The target is an RNA-directed DNA polymerase from Methylococcaceae.

Target sequence: MKKTSLSLQEAFDSTFHHKLNFDDFLNLNLPQEYQKISNAKVNPSPKLKKYLRFLNSFVFDYVKINTNVVHSYRHEKSTYTAVVPHCHSKFFFQTDIKDFFHKITKQDVEKILDTALDNVPIYDIHQYKSELLNITTIDDILPVGFPTSPNISNSFLSDFDDALEGYCIKNEIIYTRYSDDIFLSSNAKDSLMSIQNTISDYLNELYDRRVKINAYKTKHTHKGSKIKMLGMVILPSGKISVDIKLKQQIEVLFHFYINDKDKFADYLKNHYQGDFSKVSGQLNHINTIDKSYLDKLRKKYGNFIVDSFYHQSID

Starting binder: DRPMERAVRETAREFGIDLEQLRRLARRARESLVEAAGEPPKTPDRYARFYGPVMLIALTEARRLMR

This is the structural model for those sequences.
């Protein structure tokens, strides 16, 4: 094993089996390599996706993230792992960050890289900081749709996560975050009383008032009511169950598959983007949350059908 | 034993890293690089060159987690 690192070119050439040209990567004409879907969403070309995934492996997987609270876009973390810590709490607060990805500028990405580049396994990476910034942003903003954007977004909130985690530990509050969704819970009614102002004050201080929570989506709830988080329900017993809308959606899909293939095709297109892997992912999610419900689906619609969608062996 | 598995064992011993943790990180690193490339290495020379980056990523992540 080399003791320290590789050059960026060595890593590039090895990753792409010497089939791609490093200078073409450095001199990429970025505007020709994506299609705008909406104002903020883009679809990168297959070539650009390869380059960005390569950069994830050697650069952006090493950005600073608060690993105690962040559950999005991480190995062995999920929406389920973001909800489970709250399941025995009595009082709940949830909100989200308004227009999250649009608030992340090229300057913010530069700050993230200034702390990350000393820790990557590429010894000459500092020479490429400008190229890294240019390939990961469009019009000085972090785009929705690039493979690099999720890791960068997690890191953007690191100072906020550290501050809020410290506050929460001191006040016996459980804090988890999933992308732009913020979840707090407590067993003490008074501990969450001012939490919206505390969150807003940290965001204002740390990001020069550029980052706001979405007041419309802010919720204070308690154990006596239905607690919904990330498509899951926390029951009074502390058990986590699949939300009824998701149950209805998957059951309609199976009903149409059995009884009306034309309606099935339309439903798959409208609710799953025509993609069987979305169905398989949803069933895997259900198996994680409430395995007994997956067994109910098997009983109702047949083991063969349900397992065929689960393993993506359906035609 | 495969050359990658031997390299994982030797690296884990040299740096005092939990063997199963390093195995897991090496598999993850390999999967990430194969996904980026769109294909696995197809010749012995490319295969040998591919192990270096895989082990470097795995080792770097393992050491970061130990801090």
């Amino acid at each position: 094993m080399k003791k320290t690192s590789l050059s960026l070119q060595e890593a590039f050439d090895s990753t792409f089996h010497h089939k791609l040209n490093f200078d073409d990567f450095l001199n990429l004409n970025l505007p020709q390599e994506y299609q705008k879907i909406s104002n903020a969403k883009v679809n990168p070309s297959p070539k650009l996706k390869k380059y960005l995934r390569f950069l994830n492996s050697f650069v952006f997987d090493y950005v600073k993230i608060n690993t105690n609270v962040v559950h999005s876009y991480r190995h062995e973390k999920s929406t389920y792992t973001a909800v489970v810590p709250h399941c025995h709490s009595k009082f709940f607060f949830q909100t989200d960050i308004k227009d999250f990805f649009h608030k992340i500028t090229k300057q913010d990405v530069e700050k993230i890289l200034d702390t990350a580049l000393d820790n990557v396994p590429i010894y000459d990476i500092h020479q490429y900081k400008s190229e890294l910034l240019n390939i990961t942003t469009i019009d000085d903003i972090l785009p929705v749709g690039f493979p690099t954007s999720p890791n960068i977004s997690n890191s953007f909130l690191s100072d906020f996560d550290d501050a809020l985690e410290g506050y929460c530990i001191k006040n016996e509050i459980i804090y988890t975050r999933y992308s732009d969704d913020i979840f707090l819970s407590s067993n003490a009614k008074d501990s969450l009383m001012s939490i919206q102002n505390t969150i807003s004050d940290y965001l204002n201080e740390l990001y020069d008032r550029r980052v706001k929570i979405n007041a419309y989506k802010t919720k204070h709830t308690h154990k006596g009511s239905k607690i919904k988080m990330l498509g899951m329900v926390i029951l009074p017993s502390g058990k986590i169950s699949v939300d009824i809308k998701l149950k209805q959606q998957i059951e309609v899909l199976f009903h149409f598959y059995i009884n009306d293939k034309d309606k099935f095709a339309d439903y798959l297109k409208n609710h799953y983007q025509g993609d069987f892997s979305k169905v398989s992912g949803q069933l895997n999610h259900i198996n994680t949350i409430d395995k007994s419900y997956l067994d109910k689906l098997r009983k109702k619609y047949g083991n063969f059908i349900v397992d065929s969608f689960y393993h993506q062996s359906i035609d | 034993d495969r050359p990658m598995e031997r390299a994982v064992r030797e690296t884990a011993r040299e740096f005092g890293i939990d063997l199963e943790q390093l195995r897991r990180l090496a598999r993850r690193a390999r999967e990430s690089l194969v996904e980026a490339a769109g294909e696995p290495p197809k010749t012995p020379d490319r295969y040998a060159r591919f192990y270096g980056p895989v082990m470097l990523i795995a080792l770097t992540e393992a050491r970061r987690l130990m801090r």

Every structure and every effect on binding described here is a computer prediction, not a measurement.

## Step 1: Positions 37 and 60

Binder A37, in helix 2, grazes target T15, F16, H17 and K50, while binder T60, in helix 3, rests on target Y62 and P121. What follows from swapping A to E at position 37 and T to V at position 60?

Prediction: The variant ranks far lower than the start, which remains the template, and has no reliable bound structure. Glutamate may crowd a tight spot, and valine lacks threonine's hydroxyl, but their effects cannot be separated.

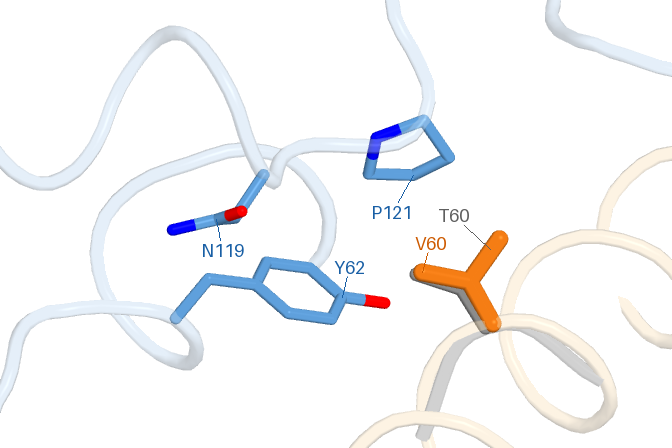
T to V at position 60, overlaid on the template's pose, with the old side chain gray, the new one orange and target Y62, N119 and P121 blue. The close-ups each come from a single predicted structure, whose polar contacts are dashed; only those that persist from model to model count as bonds in the text.

## Step 2: Positions 46 and 60

Binder R46 lies against target H17 and hydrogen-bonds to its backbone, but sits near the like charge of target K19. How does R to E at position 46 fare, alongside T to I at position 60, which faces target Y62 and P121?

Prediction: Predicted affinity is about unchanged, and neither swap is kept. Binder E46 still touches target H17 and forms a salt bridge with K19, perhaps offsetting the lost hydrogen bond. Binder I60 keeps threonine's partners.

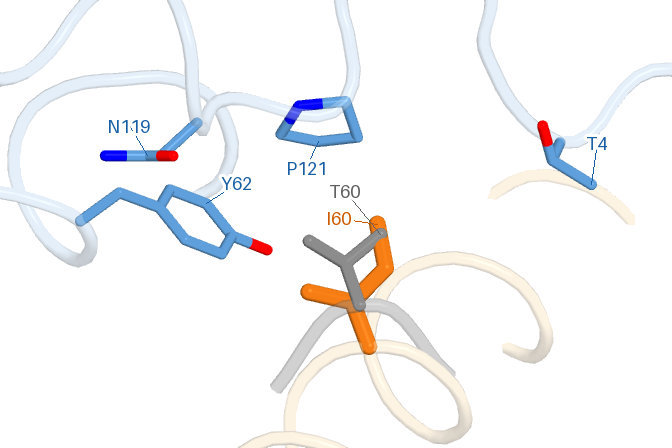
T to I at position 60, near target T4, Y62, N119 and P121.

## Step 3: Positions 57 and 61

Binder I57 sits against target S57 and F58, and binder E61 just reaches target Y62. What do I to L at position 57 and E to Y at position 61 do?

Prediction: The pair scores below the template and cannot be placed with confidence. Leucine's different branching or tyrosine's bulk could be responsible.

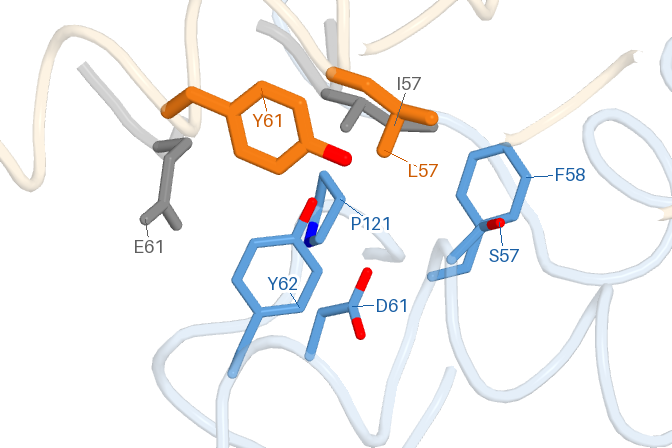
I to L at position 57 and E to Y at position 61, with target S57, F58, D61 and Y62.

## Step 4: Positions 37 and 46

Binder A37 brushes target T15 through H17 and K50, and binder R46 contacts target H17. What if A to L at position 37 accompanies R to E at position 46?

Prediction: Predicted affinity decreases sharply, and no dependable complex emerges. Since E46 is tolerated in step 2, suspicion falls on leucine. Together with step 1, this suggests that position 37 has room only for a small side chain.

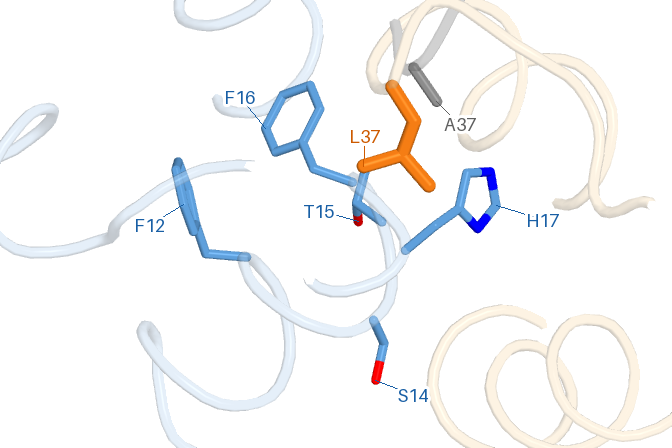
A to L at position 37, overlaid on the template's pose near target T15, F16 and H17.

## Step 5: Positions 35 and 39

Binder E35 forms a salt bridge with target R53. In the binder's loop, E39 pairs with target K19 and touches H17. How do E to D at position 35 and E to F at position 39 compare?

Prediction: They rank far lower, with the binding arrangement uncertain. Aspartate shortens one acid and phenylalanine removes the other, so weaker charge pairing is a plausible cause.

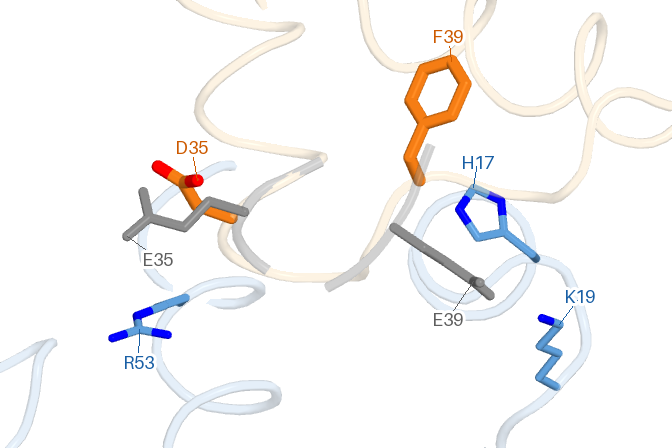
E to D at position 35 and E to F at position 39, overlaid on the template's pose with target H17, K19 and R53.

## Step 6: Positions 33 and 63

Binder L33 leans on target F58, whereas binder R63 has no lasting target partner. What comes of L to Q at position 33 with R to M at position 63?

Prediction: The swaps are expected to reduce affinity greatly, and the binder finds no convincing placement. A polar amide probably suits the aromatic ring less well than leucine does, though methionine may also contribute.

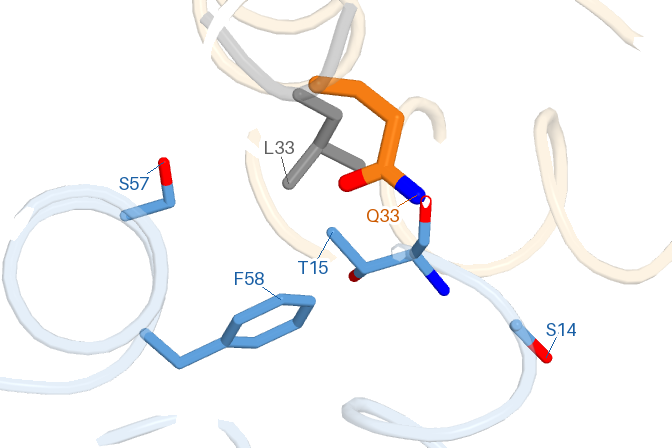
L to Q at position 33, overlaid on the template's pose beside target S14, T15, S57 and F58.

## Step 7: Positions 52 and 61

In helix 3, binder G52 makes no consistent target contact, and binder E61 only skims target Y62. Where do G to Y at position 52 and E to H at position 61 lead?

Prediction: The variant ranks far higher and becomes the template. Binder Y52 lies against target M1 and L6 and hydrogen-bonds to the T4 backbone, while binder H61 meets target D61 and Y62. Tyrosine likely fills unused space, and histidine removes a negative charge near target D61. Either or both could explain the gain.

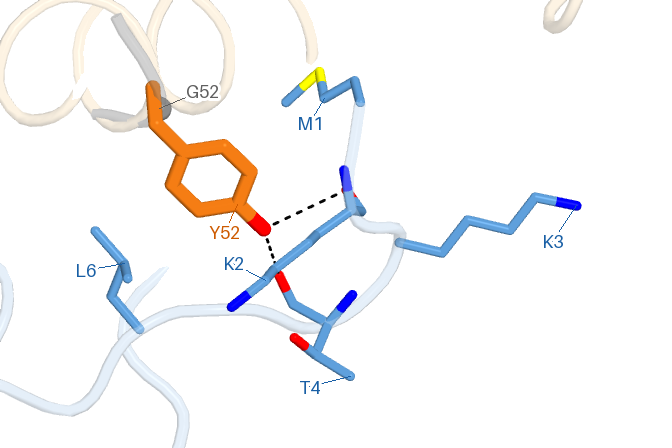
G to Y at position 52, with target M1, K3, T4 and L6.

## Step 8: Positions 36, 40 and 64

Binder A36 touches target R53 and F54, binder P40 grazes target H17, and binder R64 rests on target Y62 and bonds to its backbone. What about A to R at position 36, P to T at position 40 and R to F at position 64?

Prediction: The trio scores far below the template, without a trustworthy complex. The new arginine may be repelled by target R53, and phenylalanine cannot supply a side-chain hydrogen bond.

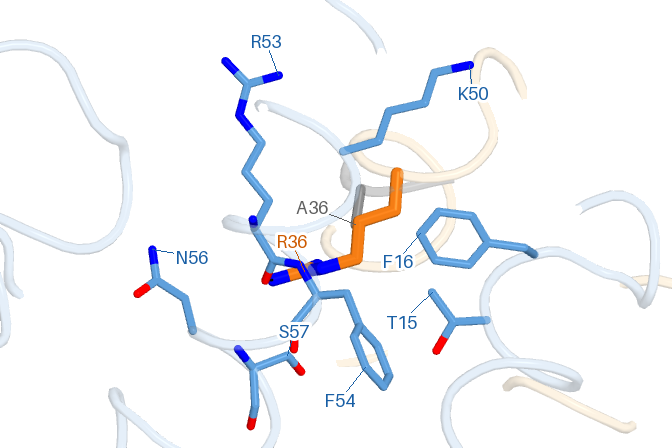
A to R at position 36, among target K50, R53, F54 and S57.

## Step 9: Positions 52, 60 and 61

Binder Y52 contacts target M1, T4 and L6, while binder T60 and H61 share target Y62 and touch P121 and D61, respectively. What happens with Y to N at position 52, T to K at position 60 and H to F at position 61?

Prediction: Predicted affinity decreases steeply, and the binder's placement is unresolved. Asparagine offers less packing surface and lysine brings charge to a largely nonpolar patch, but no single cause is isolated.

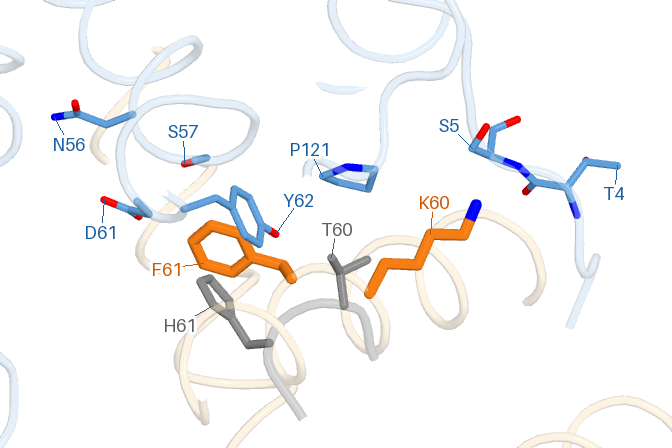
T to K at position 60 and H to F at position 61, overlaid on the template's pose with target D61, Y62 and P121.

## Step 10: Positions 34, 40 and 53

Binder V34 has no regular target partner, binder P40 brushes target H17, and binder P53 sits against target L6, S14 and F58. How do V to I at position 34, P to E at position 40 and P to L at position 53 fare?

Prediction: This design scores above the template and replaces it. Binder L53 meets target S14, T15 and F58, while the other two new residues make no steady contact. Leucine plausibly suits both the helix and target F58 better than proline, though the swaps are not tested singly.

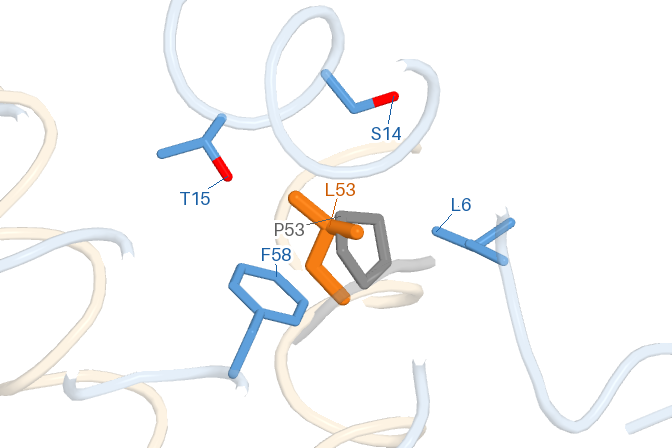
P to L at position 53, with target L6, S14, T15 and F58.

## Step 11: Positions 56 and 60

Binder L56 nestles among target M1, T4, L6 and P121, and binder T60 against target Y62, V120 and P121. What do L to I at position 56 and T to I at position 60 bring?

Prediction: The variant ranks far lower. Binder I56 loses target M1 and P121, and binder I60 loses target V120. Because I60 is tolerated in step 2, albeit on an earlier template, position 56 is the likelier cause. Branching nearer the backbone may limit its reach.

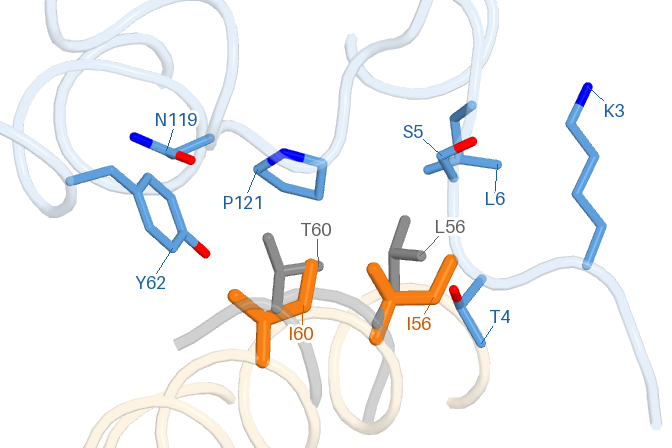
L to I at position 56 and T to I at position 60, with target T4, L6, Y62 and P121.

## Step 12: Positions 40 and 51

Neither binder E40, in the loop, nor binder Y51, in helix 3, holds a target contact. What follows from E to P at position 40 and Y to I at position 51?

Prediction: Predicted affinity increases, and both swaps enter the template. The restored P40 only grazes target H17, and binder I51 has no steady partner, so direct contacts explain little. Binder A37 now settles against target T15 and F16, and binder P41 against target H17, perhaps reflecting a stiffer loop.

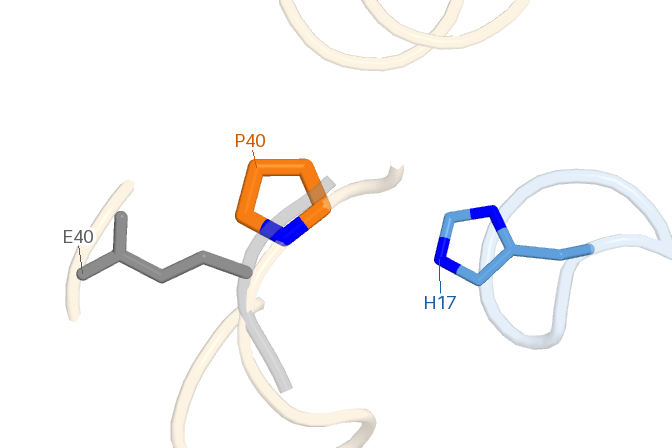
E to P at position 40, beside target H17.

## Step 13: Positions 33 and 52

Binder L33 touches target F58, and binder Y52 covers target M1, K3 and L6 while bonding to the K3 backbone. What is the effect of L to Y at position 33 and Y to L at position 52?

Prediction: The exchange scores far below the template and yields no reliable bound model. Tyrosine may be too large at position 33, and leucine may cover less of the target's N-terminal stretch.

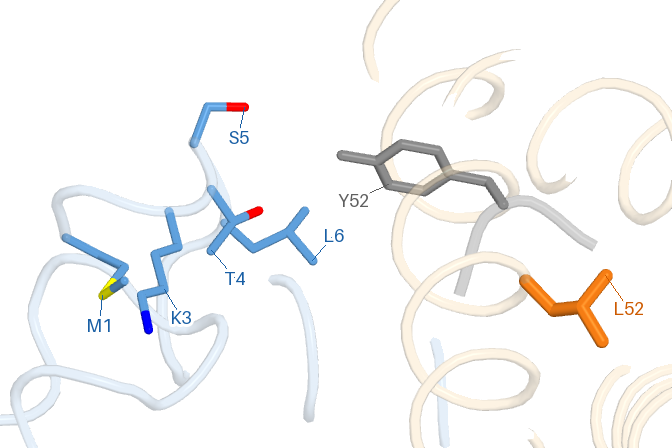
Y to L at position 52, with target M1, K3, T4 and L6.

## Step 14: Positions 11, 53 and 57

Binder T11, in helix 1, just reaches target M1. Binder L53 touches target S14 and F58, and binder I57 touches target F58 and bonds through its backbone to Y62. How do T to W at position 11, L to W at position 53 and I to L at position 57 compare?

Prediction: They are expected to reduce affinity greatly. Binder W11 meets target K2, binder W53 trades target F58 for L6, and binder L57 touches target S57 and F58. Binder Y52 also loses target M1, so added bulk may be disturbing the fit.

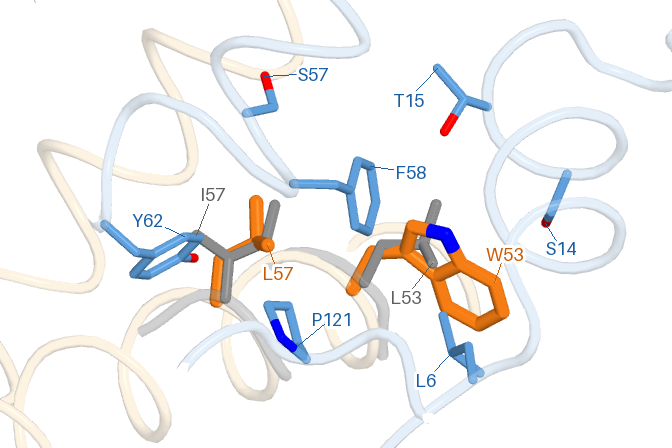
L to W at position 53 and I to L at position 57, with target L6, S14, S57 and F58.

## Step 15: Positions 52 and 53

Binder Y52 hydrogen-bonds to the backbone of target K3, and binder L53 rests on target S14 and F58. What results from Y to F at position 52 and L to E at position 53?

Prediction: The variant ranks lower, so the template stands. Binder F52 still covers target M1, K3 and L6 but loses the hydrogen bond. Binder E53 keeps leucine's partners and adds hydrogen bonds to target T15. These apparently do not make up for the missing hydroxyl, a charge beside target F58, or both.

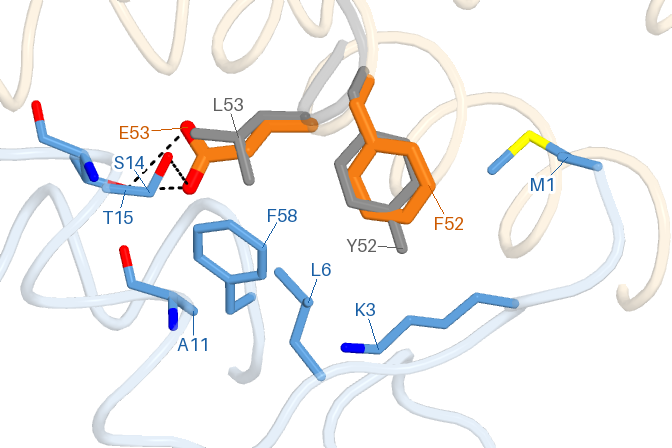
Y to F at position 52 and L to E at position 53, with target K3, L6, T15 and F58.

## What this target wants

The best design is the template from step 12, which ranks far higher than the start and has a confidently modelled interface. It differs from the start by carrying I34, I51, Y52, L53 and H61.

Final binder: DRPMERAVRETAREFGIDLEQLRRLARRARESLIEAAGEPPKTPDRYARFIYLVMLIALTHARRLMR

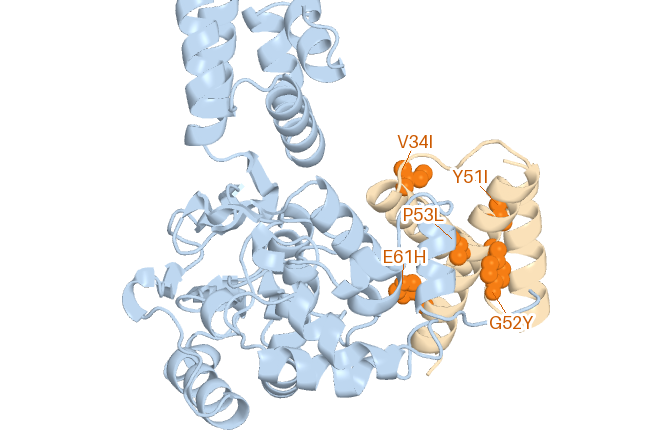
The final complex, with the target pale blue, the binder pale orange and side chains that differ from the start as orange spheres.

The predictions favor a largely nonpolar face on binder helix 3. Tyrosine at 52 offers both a ring and a hydrogen bond to the target's N-terminal stretch, and leucine at 56 spans target M1, T4, L6 and P121. Binder L53 and I57 join L33 from helix 2 around target F58, while binder T60 and H61 flank target Y62. On helix 2, the favored design keeps alanines at 36 and 37, with binder E35 and R28 pairing with target R53 and E76.

Lower-ranked variants suggest avoiding bulk at 36 and 37, polar or large aromatic side chains at 33 and 53, and altered branching at 56 and 57. Since every step combines swaps, these preferences remain inferences about predicted affinity.